User: The target is ribosome modulation factor from Burkholderiaceae.

Target sequence: MDNNGDYWEYIAAEARQAVMQGRSKEDCPYPAGSREAWLWAEEYEVARLAPYFQAGSEAAQNGISWTACPSLPEDMRARWLLGWDYESGELQFAAFRKIEISGRTDMLIA

Starting minibinder: SAAEEVVKILKEMSEEDVKEILSELRSEFKEGWNDFDPDNEEEQREWLREMREIMALLEFFLELRAKRRRRRRRRRRRRRR

Co-folded model of the target and the binder:
């Protein structure tokens, strides 16, 4: 893997590897309270939840109803359902607030 | 949440658009993280967390599209026999 030298990408890769190796989020190698520890924890959660989005999307692609979602902890179930919504186009579990996406995207990008 | 709104929009976006937005978000996230002190500003922490979640969804979208292309190519080659 070619890491182009960005420090935060190095930290993110470490967190992804910890998830793939089945390690606990308490195995974070950075001091508690550091910005490195914060980033590692965030990347760990992203990687931990990724398979569930994929699984939900694949279920919808195969014509499986969302009611067949496995018994999962709440965060994993929510991610599975979001993937199912994306693939099916039903948008049953997507957020329903009227938020100006352009305005929020501009703020995040700017 | 902003992540759920991004999923709605993703179904209407091209892969090229998604890659461009992801590149911009990665740049903004790096800038925000470089100046970030997790002990000082809860609002900044939440803003960066939300941005990272949006980035993760864009990354998953790109991965799912690549997987579908590989499966369709393999199935078409097998069926022509």
């Amino acid at each position: 893997m070619d890491n182009n030298g960005d420090y935060w990408e190095y930290i993110a890769a470490e967190a992804r590897q910890a998830v793939m190796q089945g390690r606990s989020k308490e195995d974070c190698p950075y001091p508690a309270g550091s910005r490195e520890a914060w980033l590692w924890a965030e990347e760990y959660e992203v990687a931990r939840l990724a398979p569930y989005f994929q699984a939900g999307s694949e279920a919808a692609q195969n014509g499986i109803s969302w009611t067949a979602c496995p018994s999962l902890p709440e965060d994993m179930r929510a991610r599975w359902l979001l993937g199912w919504d994306y693939e099916s186009g039903e948008l049953q579990f997507a957020a329903f607030r009227k938020i100006e996406i352009s305005g929020r995207t501009d703020m995040l990008i700017a | 949440s902003a992540a759920e709104e991004v999923v709605k929009i993703l179904k209407e976006m091209s892969e090229e658009d998604v890659k461009e937005i992801l590149s911009e978000l990665r740049s903004e996230f790096k800038e925000g993280w470089n100046d970030f002190d997790p002990d000082n500003e809860e609002e900044q922490r939440e803003w960066l967390r939300e941005m990272r979640e949006i980035m993760a969804l864009l990354e998953f979208f790109l991965e799912l599209r690549a997987k579908r292309r590989r499966r369709r190519r393999r199935r078409r080659r097998r069926r022509r026999r």

All structures and outcomes here are computed, and none has been checked by experiment.

What happens to the binder with aspartate in place of Asn34, valine in place of Phe36 and glutamate in place of Leu48?

Expert: It ranks far lower than the starting design, our template, and has no reliable pose. In the template, Asn34 makes a backbone hydrogen bond to the target's Arg35, while the binder's loop residue Phe36 and third-helix Leu48 both lie against target Trp38. Less hydrophobic cover for that ring may be costly, but the substitutions cannot be separated.

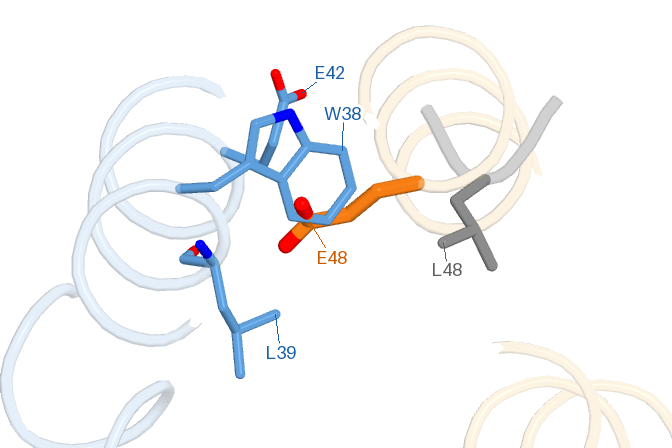
Glutamate in place of Leu48, overlaid on the earlier pose near target Trp38, Leu39 and Glu42, with the old side chain gray, the new orange and target residues blue. Each close-up shows one of several predicted models, with close polar atoms joined by dashes; the discussion ignores those that don't recur across predictions.

User: And tryptophan in place of Phe29?

Expert: Predicted affinity is lower. Phe29, in the second helix, nestles against the target's Trp8, Trp38 and Leu39. The larger ring may not fit there, though the variant's placement is too uncertain to tell.

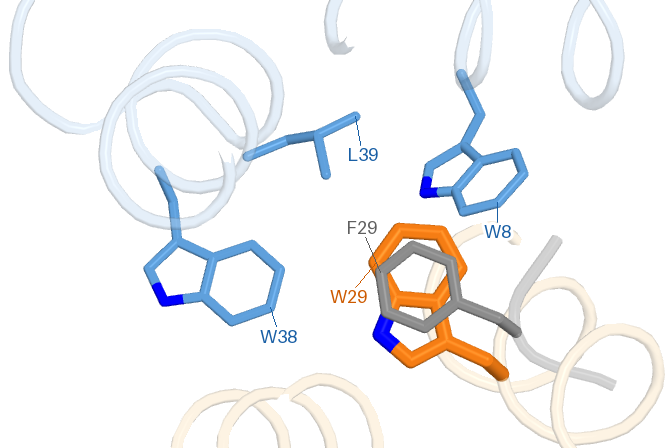
Tryptophan in place of Phe29, with target Trp8, Trp38 and Leu39.

User: What about aspartate in place of Glu28, glycine in place of Asp35 and leucine in place of Arg65?

Expert: The modelled interface deteriorates sharply, leaving no dependable pose. None of the original residues touches the target steadily, so contacts don't explain this. Glycine might loosen the end of the second helix.

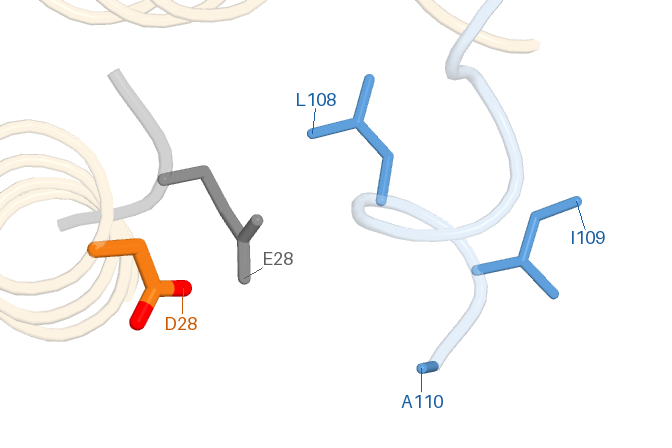
Aspartate in place of Glu28, with target Leu108, Ile109 and Ala110.

User: Suppose we put asparagine in place of Glu28, histidine in place of Pro38 and asparagine in place of Glu53?

Expert: That is predicted to be damaging, and the pose becomes uncertain. The template's loop residue Pro38 rests on target Ser34, and its third-helix Glu53 forms a salt bridge with target Arg79. Neutral asparagine cannot keep that charge pairing, which is one possible cause.

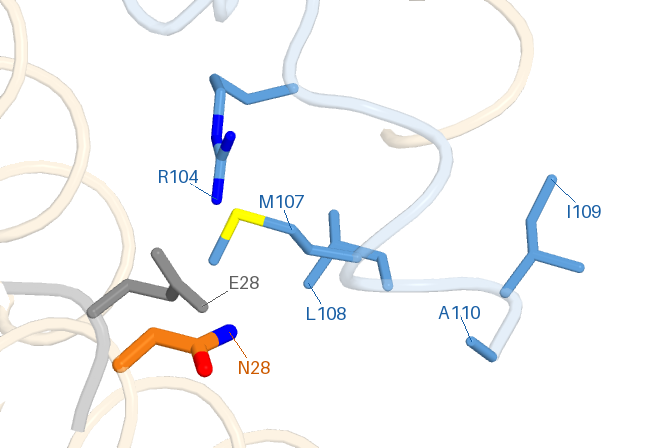
Asparagine in place of Glu28, with target Arg104, Met107, Leu108 and Ile109.

User: How about valine in place of Ile9, tryptophan in place of Asp35 and lysine in place of Pro38?

Expert: The ranking is about unchanged, so the template stays. Binder positions 9 and 35 make no steady contact either way, and lysine gives up proline's contact with target Ser34. The pose shifts, bringing the binder's Asp37 against target Arg35. The proline appears dispensable.

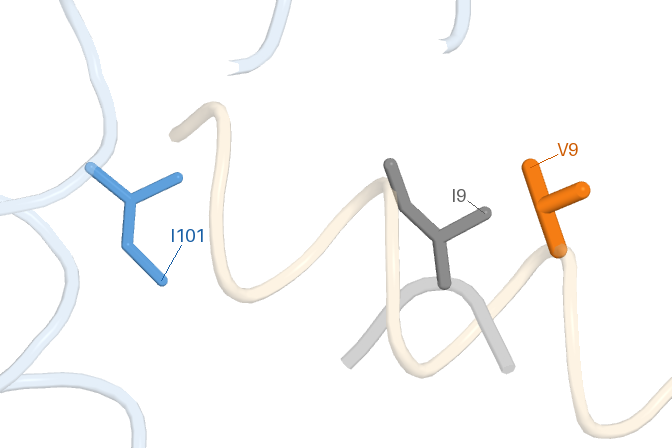
Valine in place of Ile9, with target Ile101.

User: And aspartate in place of Glu24, glutamate in place of Arg52 and arginine in place of Glu53?

Expert: Predicted affinity is much lower, with no trustworthy pose. Glu24 has no steady partner, but in the third helix Arg52 pairs with target Glu43 and Glu53 with target Arg79. Reversing both charges probably turns attraction into repulsion.

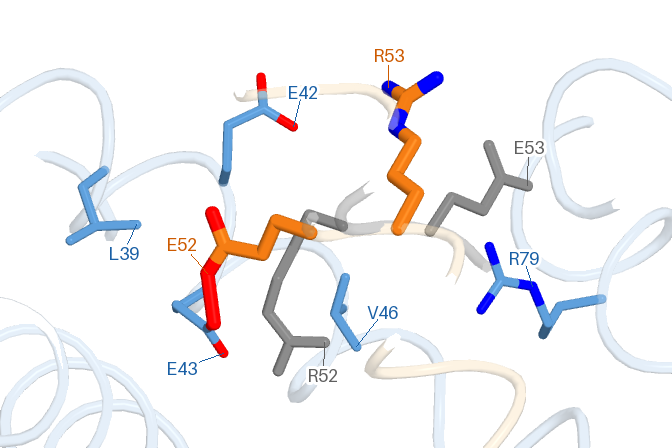
Glutamate in place of Arg52 and arginine in place of Glu53, with target Glu42, Glu43, Val46 and Arg79.

User: What does aspartate in place of Phe60 do?

Expert: The modelled interface improves, and this variant becomes the template. Phe60, in the third helix, lay against the target's Ala50 and Phe53. Aspartate still touches Phe53, makes a backbone hydrogen bond to target Gln54 and takes over the salt bridge to target Arg79 from binder Glu53. The pose shifts, with the binder's Leu64 reaching target Tyr86. A smaller side chain may let the helix settle better.

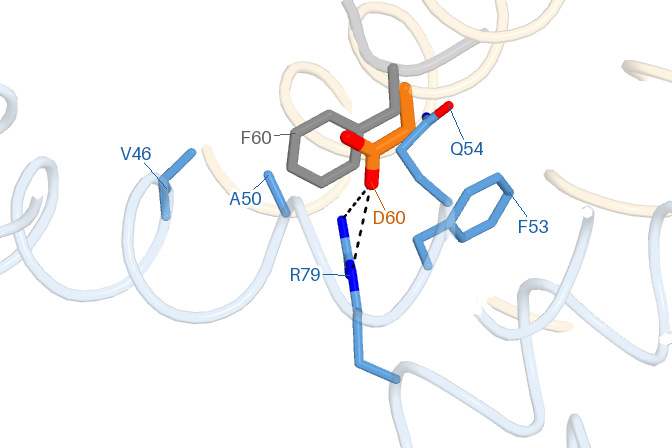
Aspartate in place of Phe60, with target Ala50, Phe53, Gln54 and Arg79.

User: What about isoleucine in place of Val6 and tyrosine in place of Arg52?

Expert: This variant ranks lower. Binder position 6 has no steady contact in either form. Tyrosine keeps arginine's packing on the target's Glu43 and Val46 and adds Trp8, Leu39 and Glu42, but the salt bridge to Glu43 becomes a hydrogen bond. Positive charge seems to suit this acidic patch better than broader packing.

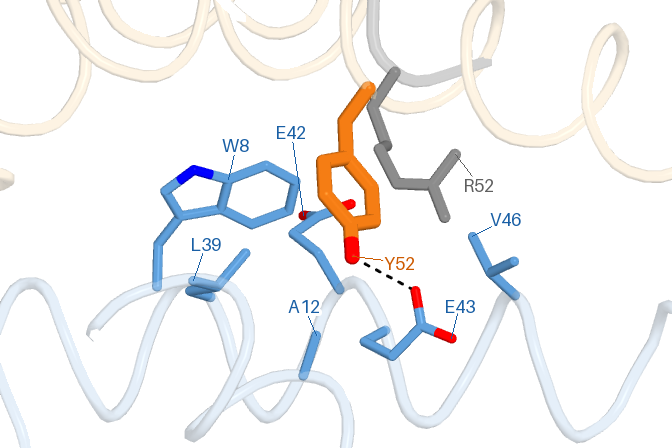
Tyrosine in place of Arg52, with target Trp8, Leu39, Glu42, Glu43 and Val46.

User: And proline in place of Glu53?

Expert: The substitution is predicted to be damaging. Glu53 now only grazes target Arg97, and proline only grazes target Glu42. Elsewhere, the binder's Arg49 loses its salt bridge to Glu42, and its Phe29 leaves target Trp38. Proline probably distorts the third helix and disturbs these contacts indirectly.

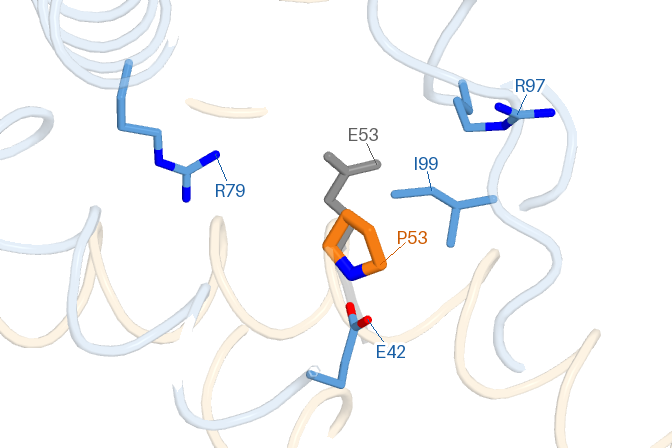
Proline in place of Glu53, with target Glu42, Arg79 and Arg97.

User: What comes of tyrosine in place of Lys11, aspartate in place of Glu28 and aspartate in place of Glu50?

Expert: They are predicted to be tolerated, without displacing the template. First-helix Lys11 skims the target's Tyr86 and Glu87, whereas tyrosine packs against its Tyr86 and Leu91, for no net gain. Neither acidic position engages the target, and Asp28 alone now seems an unlikely cause of the earlier drop.

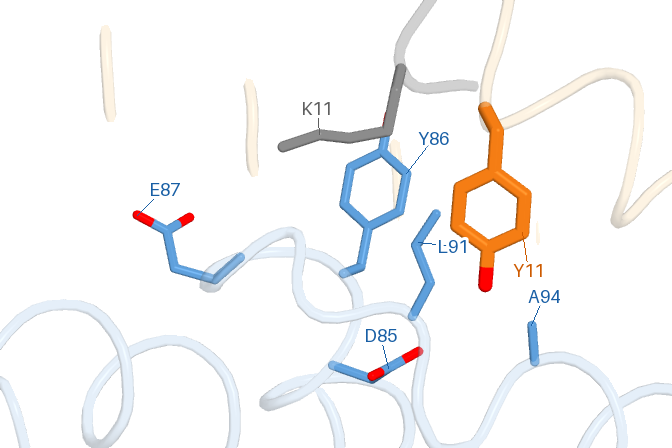
Tyrosine in place of Lys11, with target Tyr86, Glu87 and Leu91.

User: What if we put glycine in place of Asp60?

Expert: Predicted affinity is about the same, and the template keeps aspartate. Glycine retains the backbone hydrogen bond to target Gln54 but loses target Phe53 and Arg79, the latter pairing with binder Glu53 again. This suggests the earlier gain owes more to removing phenylalanine's bulk than to adding aspartate's charge.

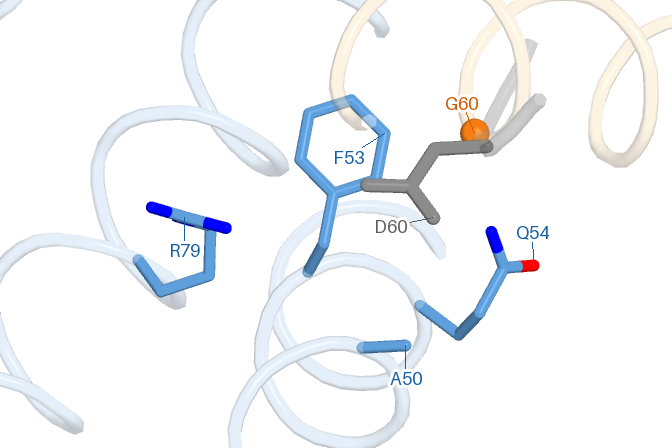
Glycine in place of Asp60, with target Phe53, Gln54 and Arg79.

User: And valine in place of Lys30, aspartate in place of Leu48 and glutamate in place of Arg49?

Expert: The variant ranks far lower. Binder positions 30 and 49 lose their salt bridges to the target's Glu9 and Glu42, respectively, and Asp48 sets a charge against target Trp38. The pose shifts, and the binder's Trp33 leaves target Tyr7 and Trp8. Together the substitutions probably make the binder too negative for this acidic, aromatic surface.

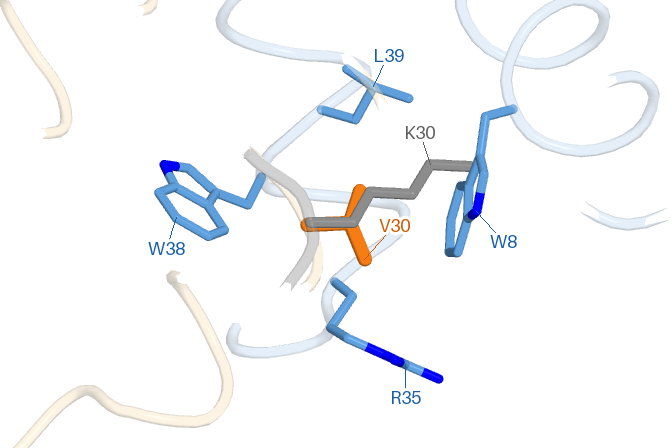
Valine in place of Lys30, with the old binder overlaid on the new pose near target Trp8, Arg35, Trp38 and Leu39.

User: How does the binder fare with tryptophan in place of Lys8 and valine in place of Glu28?

Expert: The modelled interface holds about level, so the template stands. Neither position makes steady contact before or after, which likely explains the tolerance. The binder's Met55 picks up target Trp8 without evident benefit.

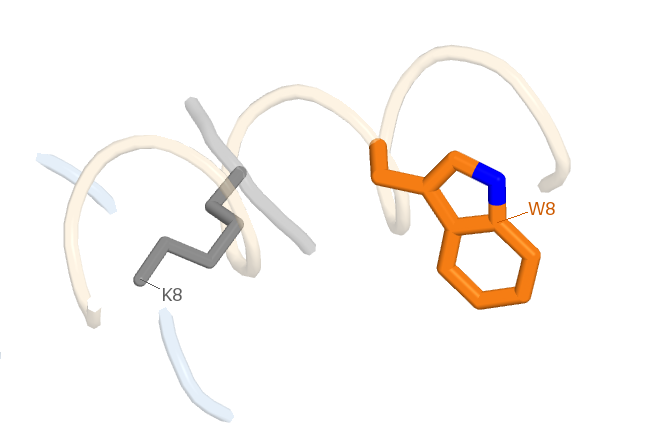
Tryptophan in place of Lys8, with the old binder overlaid on the new pose and no target residue close enough to draw.

User: What about aspartate in place of Glu4, asparagine in place of Arg52 and serine in place of Glu53?

Expert: These are predicted to be severely damaging, and no convincing pose emerges. Glu4 and Glu53 contribute little direct contact, so losing Arg52's salt bridge to target Glu43 and its packing on target Val46 is the likeliest cause. Weaker helix formers could also contribute.

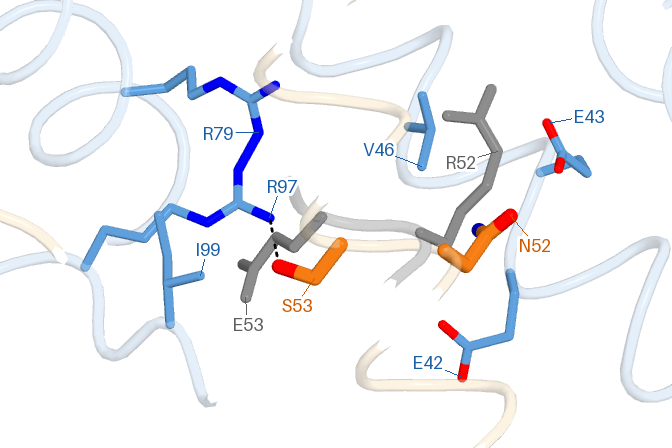
Asparagine in place of Arg52 and serine in place of Glu53, with target Glu42, Glu43, Val46 and Arg79.

User: And alanine in place of Phe61 with valine in place of Leu64?

Expert: Predicted affinity is higher, making this the new template. Both smaller third-helix residues still touch target Tyr86, and valine keeps target Ser57 while adding target Phe53. The pose shifts, so the binder's Arg65 hydrogen-bonds to Tyr86 and its Val7 meets target Leu82. Less bulk plausibly allows a closer fit, though neither substitution can be credited alone.

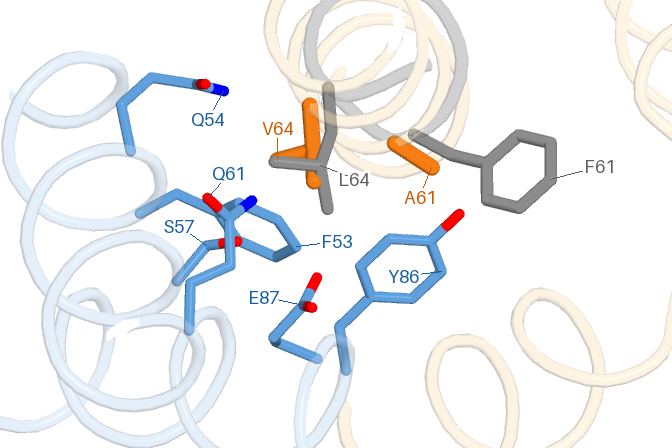
Alanine in place of Phe61 and valine in place of Leu64, with target Phe53, Ser57 and Tyr86.

User: What happens with phenylalanine in place of Ala2, isoleucine in place of Phe29 and glutamine in place of Leu57?

Expert: The modelled interface deteriorates greatly. Phe2 reaches the target's Lys98 and Leu108, but Ile29 keeps only target Trp8, losing Trp38 and Leu39. Leu57 packed against target Phe53 and Arg79, whereas glutamine makes only glancing contacts. The pose shifts, and weaker hydrophobic packing at both sites probably outweighs the new contacts.

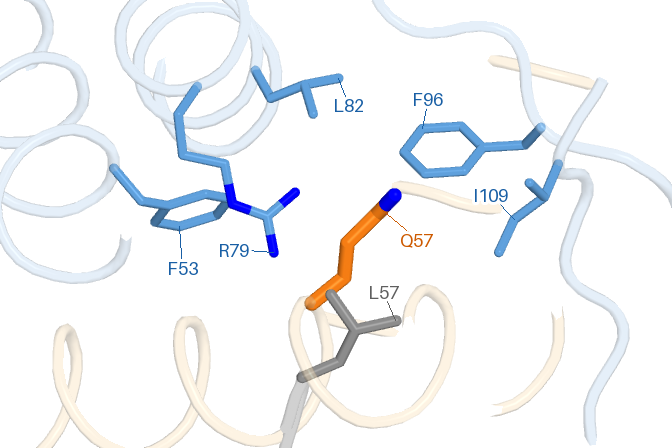
Glutamine in place of Leu57, with target Phe53, Arg79, Leu82 and Phe96.

User: How about isoleucine in place of Glu5, arginine in place of Lys11 and lysine in place of Arg68?

Expert: The set is predicted to be advantageous and is carried into the template. Lys11 hydrogen-bonded to the backbone of target Tyr86, and arginine reaches that of target Glu87 too, perhaps through its branched tip. Lys68 keeps the salt bridge to Glu87 and adds packing on target Gln61. Binder position 5 still has no steady contact. The individual contributions are unresolved.

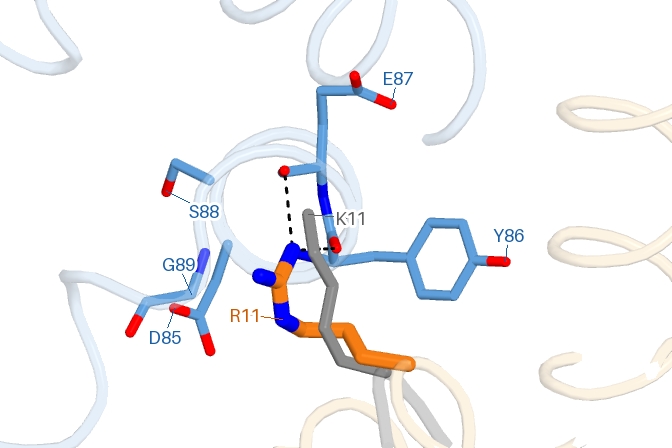
Arginine in place of Lys11, with target Tyr86, Glu87 and Gly89.

User: And serine in place of Lys30 with glutamate in place of Arg65?

Expert: That ranks lower. Serine still touches the target's Trp8 but loses its Gly5 and the salt bridge to its Glu9. Glu65 keeps the hydrogen bond to target Tyr86, yet places a negative charge near target Glu87. Either electrostatic change could be responsible.

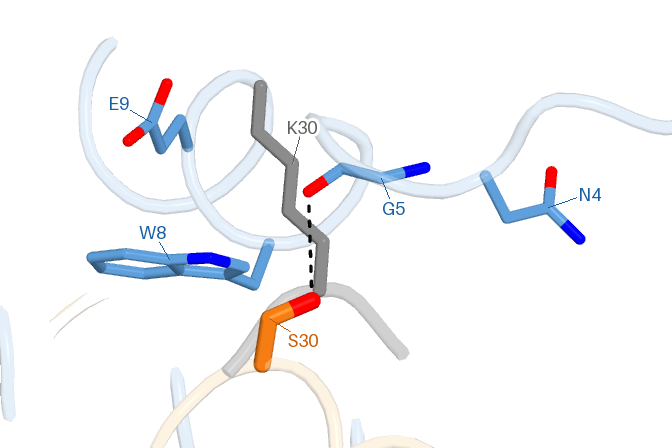
Serine in place of Lys30, with target Gly5, Trp8 and Glu9.

User: Which design is best overall, and what does this target want?

Expert: The best carries Ile5, Arg11, Asp60, Ala61, Val64 and Lys68. It ranks far above the start and has a confidently predicted interface.

Final sequence: SAAEIVVKILREMSEEDVKEILSELRSEFKEGWNDFDPDNEEEQREWLREMREIMALLEDALEVRAKKRRRRRRRRRRRRR

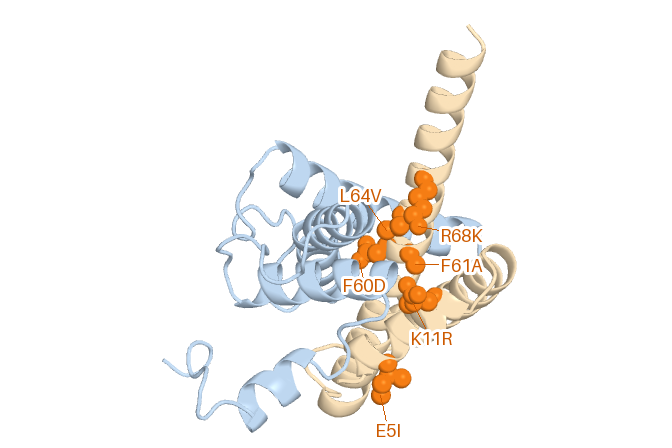
The final complex, with the target pale blue, the binder pale orange and side chains that differ from the start as orange spheres.

The predictions favor hydrophobic cover for the target's Trp8, Trp38 and Leu39, supplied by the binder's Phe29, Trp33, Phe36 and Leu48, although Trp33 was never varied. Near target Phe53 and Tyr86, they favor keeping binder Leu57, with compact side chains at binder positions 60, 61 and 64.

They also favor positive binder residues facing target acids: Lys30 at Glu9, Arg49 at Glu42, Arg52 at Glu43 and Lys68 at Glu87. The binder's Arg11 and Arg65 add hydrogen bonds around target Tyr86, and an acidic binder residue at 53 or 60 pairs with target Arg79.

They argue against resizing binder Phe29 or putting proline at binder position 53. On the evidence of combined substitutions, they also disfavor replacing Arg52 and placing acids at binder positions 48, 49 or 65.